# Side-chain swaps in a nanobody against Psychromonas acylphosphatase

The target is an acylphosphatase from Psychromonas, an enzyme that hydrolyzes acyl phosphates. The binding site spans a helical face and the neighboring strands, and mixes hydrophobic and acidic side chains.

Target sequence: MEEQDIQYVYKAIVKGKVQGVGFRYFTSKQAKRFNVLGHAKNLQDGSVEVLMLAKKASLLSLIQWLENGPETAIVESFEGEFIDVTEIGDEKPSGFSCL

Starting nanobody sequence: QVQLQESGGGLVAAGGSLRLSCAASGNTSRLYIMGWYRQAPGKERELVASILLDGRTSYADSVKGRFTISRDNAKNTVYLAMASLKPEDTAVYYCAASKRYIRTRGGYSQSYYQYWGQGTQVTVSS

Folding the sequences together gives this model.
């Protein structure tokens, strides 16, 4: 199907007890498991930005996991949005990074 | 830009059924959540049902077991099958959609729906 062939870009902000609790690490493991490219980046306000580039099914799997995160974290809110590929800057991720 | 167009409203006897449709046009492949709201005369607009891109659904308690929301992602259309209709279901029904998905512990905020239809009237006579 044509939608399954299209690469989606999704950007989420995860708030709660999500820094210093292994959140980025476990997110990167799940992303690699689901074949999702992007990053998990600690932001100065204590939240984590998660950028995801994947096929639709892979993306939805990671998002569903992120709503709760790992047992070591407490996800108070998840907010995400599809964005245009042109919004991710000059270079697309080749893997999934912790930043 | 996304535009939403509802159809399927009308007059129906109590106990009857209706099926509402909402066709989305524009940049619709990125709609994460779609839903139906209703507003009865003198009341605030309330969520009736919502459906996520992954198929998960949510319903107001007042319609559970009687209404079914579904979406056809290929047609960018959301449906509300309404059965066992009651006079209390009389309202203007609005389609809503968003590219944003917001979830908090215990639920999500309805204030983040980006796109709204103009509404379709449903009237249930006794």
């Amino acid at each position: 199907m044509e939608e399954q062939d299209i690469q989606y870009v999704y950007k989420a902000i995860v708030k709660g007890k999500v820094q210093g609790v292994g959140f980025r690490y476990f997110t990167s493991k799940q992303a690699k498991r689901f074949n999702v490219l992007g990053h998990a980046k600690n932001l100065q306000d204590g939240s984590v930005e998660v950028l995801m580039l994947a096929k639709k099914a892979s993306l939805l799997s990671l998002i569903q996991w992120l709503e709760n995160g790992p047992e070591t974290a407490i996800v108070e809110s998840f907010e995400g949005e599809f964005i245009d590929v042109t919004e991710i800057g000059d270079e697309k991720p080749s893997g999934f990074s912790c930043l | 830009q996304v535009q939403l167009q509802e159809s399927g409203g009308g007059l129906v006897a109590a106990g009857g059924s209706l099926r509402l449709s909402c066709a989305a046009s524009g940049n619709t492949s990125r709609l994460y959540i779609m839903g139906w709201y209703r507003q009865a005369p003198g009341k605030e607009r309330e969520l009736v049902a919502s459906i996520l891109l992954d198929g998960r659904t949510s319903y107001a308690d007042s319609v559970k077991g009687r209404f079914t929301i579904s979406r056809d992602n290929a047609k960018n259309t959301v449906y509300l099958a309404m059965a066992s209709l009651k006079p209390e279901d009389t309202a203007v029904y609005y389609c809503a959609a968003s590219k944003r998905y917001i979830r908090t512990r215990g639920g999500y905020s309805q204030s983040y729906y980006q796109y709204w239809g103009q509404g379709t009237q449903v009237t249930v006579s006794s």

Structures and changes in binding alike are computed predictions, not measurements. Numbering runs sequentially along each chain rather than following an antibody scheme. Every swap is in the nanobody, and each trial is compared with the baseline, the best design up to that point.

## Trial 1

With L53W, D54K and R100Y, predicted binding is much weaker. In the baseline's CDR2, L53 rests against target K56 and F82, and D54 against target L60. In CDR3, R100 forms a salt bridge with target E79 and lies along E81. The variant cannot be placed reliably on the target. Added bulk, a reversed charge and a lost salt bridge are all plausible causes.

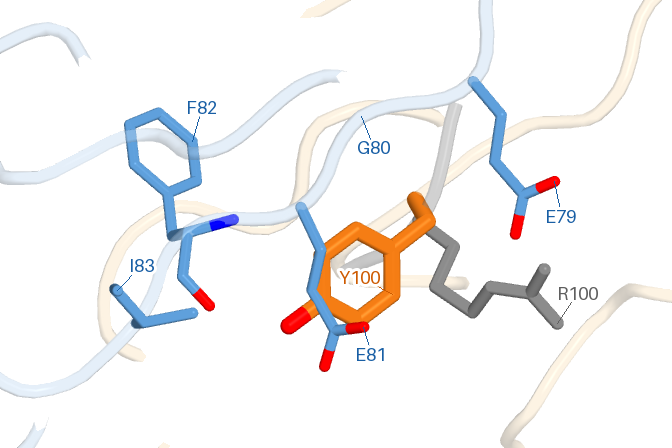
R100Y overlaid on the earlier pose near target E79, E81 and F82, with the old side chain gray, the new orange and target residues blue. Only one of the repeated predictions is pictured each time, with dashes for its possible hydrogen bonds; only those that persist from model to model count as bonds in the text.

## Trial 2

R56T and R100L together are strongly disfavored by the calculation. The nanobody's R56, in CDR2, pairs with target E67, as its R100 does with target E79. Neither threonine nor leucine can supply a positive charge, and no dependable pose emerges. This acidic surface may need basic partners, although the two losses cannot be separated.

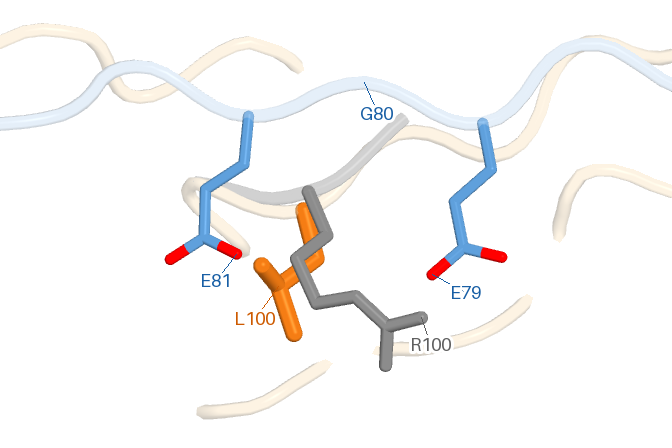
R100L overlaid on the earlier pose beside target E79, G80 and E81.

## Trial 3

Combining S29D and T104H yields a variant that outperforms the baseline in silico. S29, in CDR1, has no consistent target contact, whereas D29 lies against target Y8, hydrogen-bonds to it and forms a salt bridge with target K56. In CDR3, T104 only grazes target E76 and S77, while the larger histidine settles against S77. Either set of new contacts could explain the gain, and both swaps are carried forward.

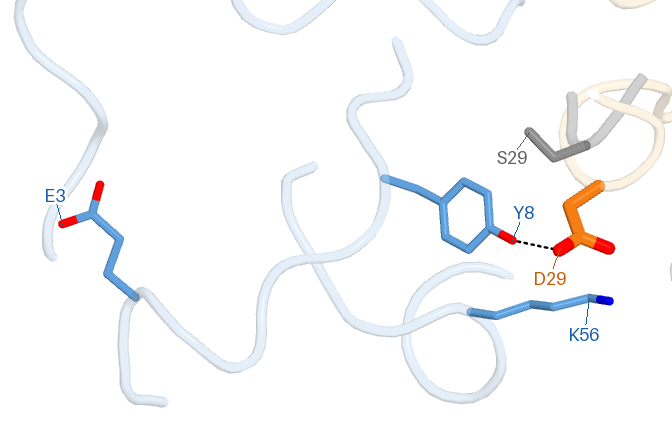
S29D with target E3, Y8 and K56.

## Trial 4

A variant carrying R30I and R100P is expected to be a far weaker binder. R30, in CDR1, leans on target F82 and hydrogen-bonds to the backbone of target I83, a bond that an isoleucine side chain cannot make. Proline at 100 forfeits the salt bridge to target E79 and may also distort CDR3. The variant's position on the target is uncertain.

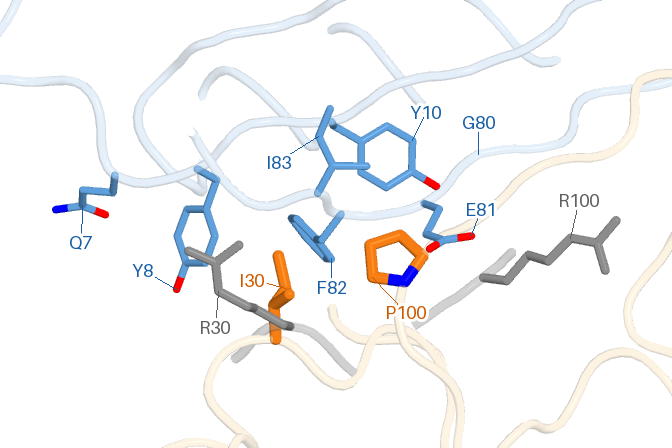
R30I and R100P overlaid on the earlier pose near target E81, F82 and I83.

## Trial 5

The pair L53Y and R103N is predicted to diminish binding sharply. The nanobody's L53 sits against target L60 and F82, where tyrosine may be too bulky. R103, in CDR3, forms a salt bridge with target E67, and its backbone hydrogen-bonds to that of target F78. Asparagine could in principle keep the backbone bond, but lacks arginine's reach and charge. No reliable complex is obtained.

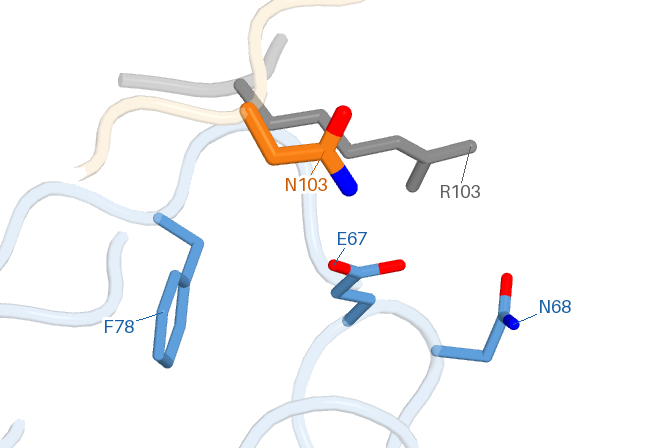
R103N with target E67, N68 and F78.

## Trial 6

Swapping in R30Y and Y101K gives a design that badly underperforms in silico. Y101, in CDR3, sets its ring against target F78, hydrogen-bonds to E67 and pairs its backbone with G80. Lysine might seem to suit the glutamate, but offers no flat aromatic surface. Tyrosine at 30 meanwhile replaces the arginine that reaches target F82 and I83. Without a trustworthy pose, either swap could be responsible.

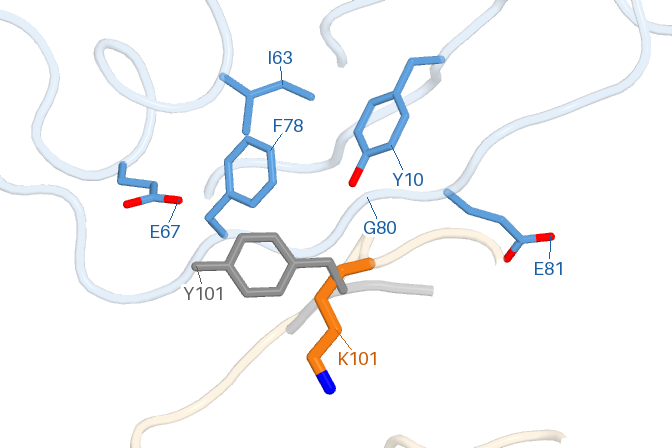
Y101K overlaid on the earlier pose near target I63, E67 and F78.

## Trial 7

After R56K and Y101N, predicted binding is far weaker. Lysine keeps the positive charge at nanobody position 56, though it is shorter than the arginine that bridges to target E67. Asparagine at 101 can hydrogen-bond, but is probably too small to touch both target E67 and F78. The binding mode becomes unclear, so keeping charge and polarity appears insufficient here.

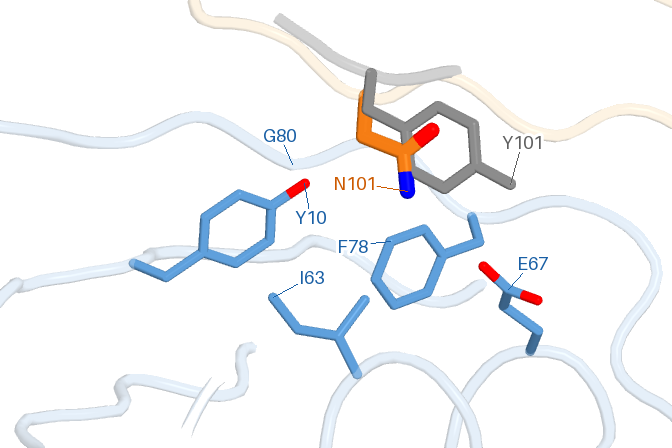
Y101N with target I63, E67 and F78.

## Trial 8

The combination of Y32F, Y101F and I102P is heavily disfavored by the calculation. Y32, in CDR1, nestles among target Y10, L60, I63 and F82. Both phenylalanines keep a ring, but at 101 the hydroxyl available to target E67 disappears. I102 lies against target E79, and proline there could bend the stretch of CDR3 that pairs with the target's strand. The variant lacks a credible pose, leaving these possibilities unresolved.

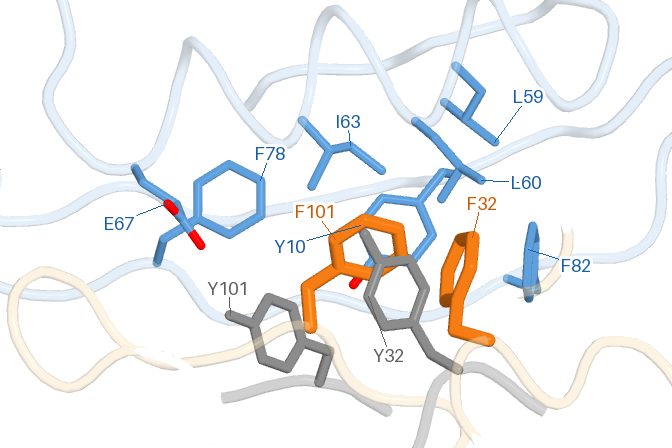
Y101F and Y32F with target Y10, L60, I63, E67, F78 and F82.

## Trial 9

Together, Y32F and I33V are predicted to boost binding. F32 keeps the tyrosine's contacts with target Y10, L60, I63 and F82, and this largely hydrophobic patch may prefer a ring without a hydroxyl. Neither residue at position 33 steadily touches the target. Elsewhere, the nanobody's R56 comes to rest against target Q64, while its D54 loses a hydrogen bond to that residue. Both swaps enter the baseline, with the credit undivided. The result suggests that trial 8's loss came mainly from CDR3.

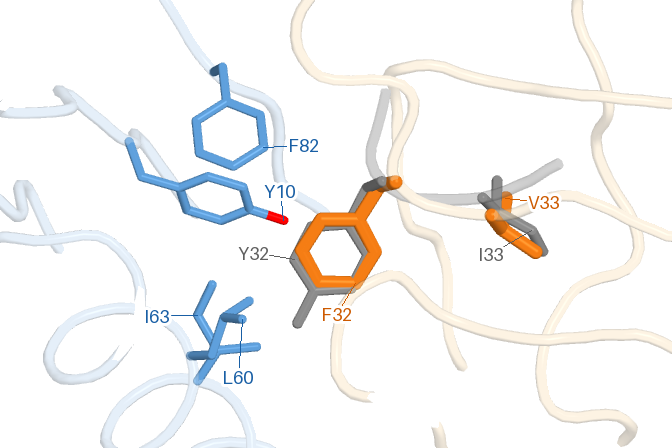
Y32F and I33V with target Y10, L60, I63 and F82.

## Trial 10

With L53Y, R56N and Y101N, the nanobody is expected to be a much weaker binder. L53 in the baseline touches target K56, L60 and F82. The two asparagines replace R56 and Y101, which both engage target E67 and also touch Q64 and I63, respectively. Shortening both probably leaves the helix poorly gripped, though tyrosine at 53 may contribute. No convincing arrangement is found.

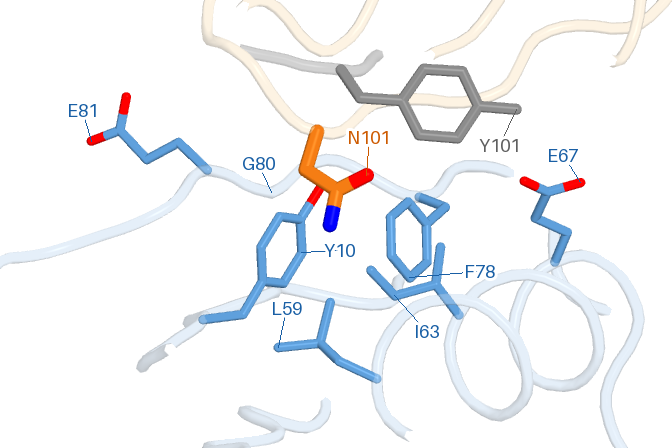
Y101N overlaid on the earlier pose near target I63, E67 and F78.

## Trial 11

The F32L and H104N variant underperforms by a wide margin in silico. Leucine remains hydrophobic, but may not fill the space that F32 occupies among target Y10, L60, I63 and F82. Asparagine removes the histidine ring that lies against target S77. The modelled pose is too uncertain to show which contacts survive.

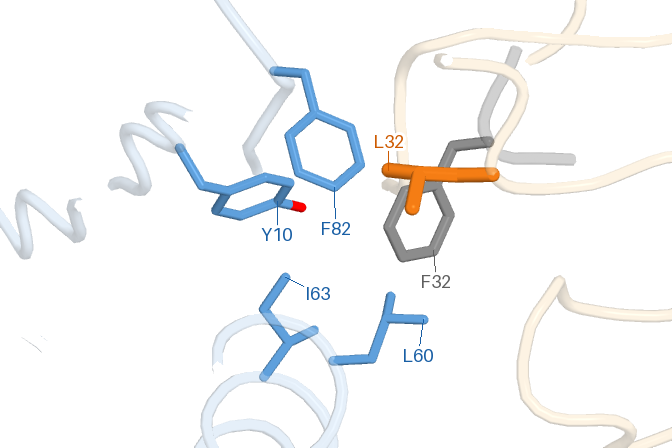
F32L with target Y10, L60, I63 and F82.

## Trial 12

R56Q and R103H are jointly predicted to diminish binding greatly. Both nanobody arginines form salt bridges with target E67, and R103 also hydrogen-bonds to that residue's backbone. Glutamine is neutral, and histidine is shorter and mostly uncharged at neutral pH. The glutamate thus loses both charged partners, a likely reason why no dependable complex forms in the model.

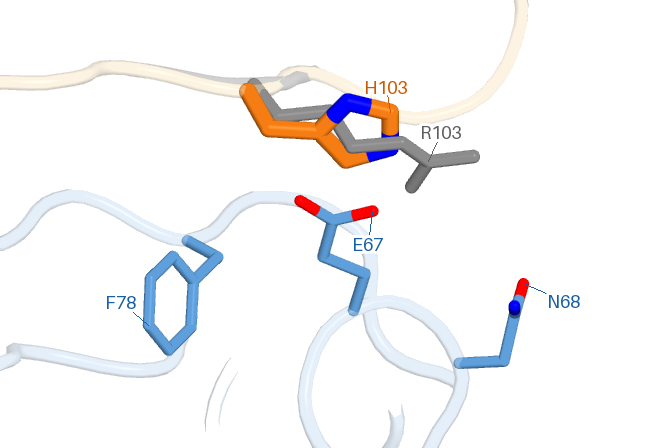
R103H with target E67, N68 and F78.

## Trial 13

For K99L with H104N, predicted binding is weaker. K99, in CDR3, only brushes target G80 and E81, and leucine adds just a faint touch of F82. N104 skims target E76 and S77, giving up the histidine's firmer contact with S77, which may explain the decline. The milder drop than in trial 11 suggests that F32L adds to the loss there.

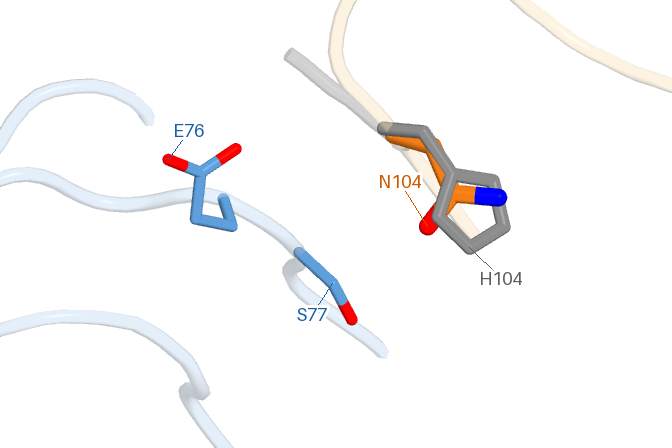
H104N with target E76 and S77.

## Trial 14

The set L31I, S58N and K99L is favored by the calculation. Position 31 in CDR1 and position 58 in CDR2 make no sustained target contact before or after, and L99 again only grazes target G80, E81 and F82. The contacts do not explain the gain, which might reflect subtle changes in loop shape. All three swaps join the baseline. K99L's presence here makes H104N the likelier liability in trial 13.

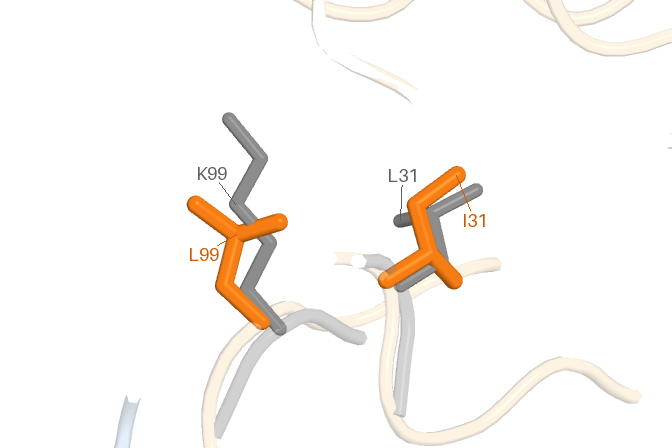
K99L and L31I, with no target residue close enough to be drawn.

## Trial 15

Introducing D54E and Y101I makes for a far weaker expected binder. Glutamate keeps the charge of D54 but lengthens a side chain that sits against target L60. Isoleucine at 101 is hydrophobic, yet lacks the ring that meets target I63 and F78 and the hydroxyl available to E67. As with every other variant lacking Y101, the pose is unreliable.

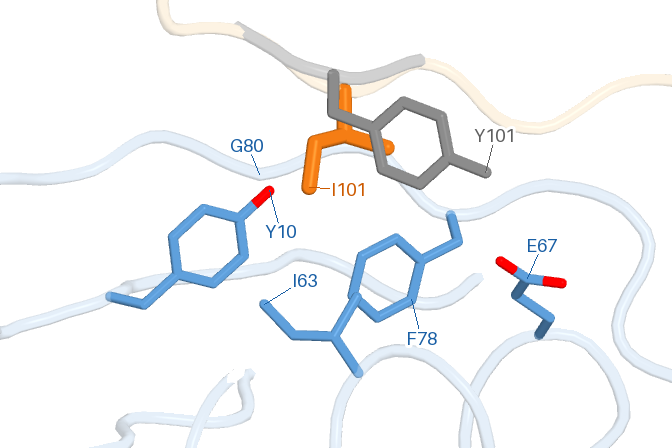
Y101I with target I63, E67 and F78.

## Trial 16

D29L combined with F32L is strongly disfavored by the calculation. In this baseline D29 only lightly touches target Y8 and K56, and L29 is similarly distant from Y8 and F82. L32 keeps target Y10 and F82 but loses L60 and I63. The nanobody's R56 also loses contact with target Q64, and its Y101 with I63. All these losses lie on the helix, suggesting that the ring at 32 helps seat the nanobody there, although D29L may share responsibility.

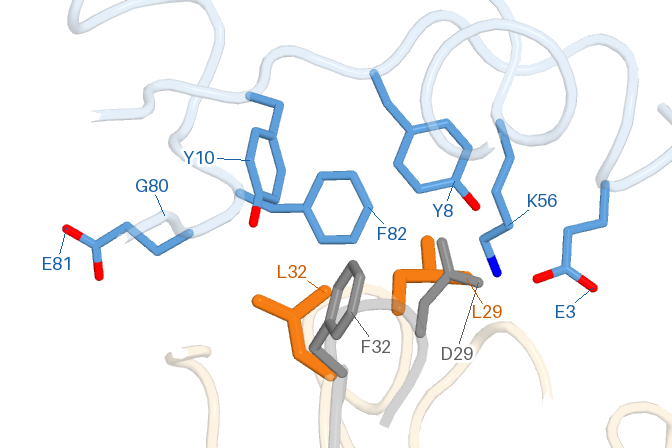
F32L and D29L with target Y8, Y10, K56 and F82.

## The final design and what the target favors

The best design comes from trial 14 and carries S29D, L31I, Y32F, I33V, S58N, K99L and T104H. Its modelled interface is well defined, and its predicted binding is much stronger than that of the starting nanobody.

Final sequence: QVQLQESGGGLVAAGGSLRLSCAASGNTDRIFVMGWYRQAPGKERELVASILLDGRTNYADSVKGRFTISRDNAKNTVYLAMASLKPEDTAVYYCAASLRYIRHRGGYSQSYYQYWGQGTQVTVSS

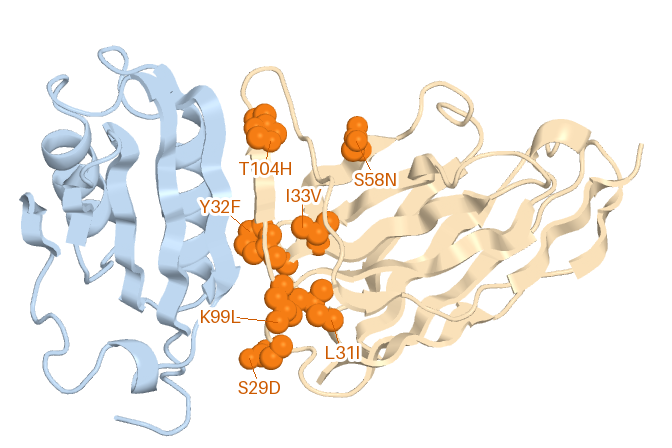
The final complex, with the target pale blue, the nanobody pale orange and side chains that differ from the start as orange spheres.

The predictions favor an aromatic ring at nanobody position 32, with phenylalanine set among target Y10, L60, I63 and F82. The nanobody's R30, L53 and D54 border that patch. They also favor tyrosine at 101, whose ring meets target I63 and F78 while its hydroxyl can reach E67.

Around these rings, the modelled interface matches glutamates with arginines: nanobody R56 and R103 with target E67, R100 with E79, and R105 with E76, although R105 is never varied. The backbones of nanobody residues 101, 103 and 105 bond to target G80, F78 and E76, running CDR3 along the strand. Histidine at 104 appears preferable to asparagine against target S77.

Because swaps always come in groups, these preferences remain inferences. The calculations argue against removing the arginines, replacing Y101, shrinking position 32 to leucine, enlarging 53 or 54, and putting proline at 100 or 102. They favor keeping this core and making modest changes around its edge.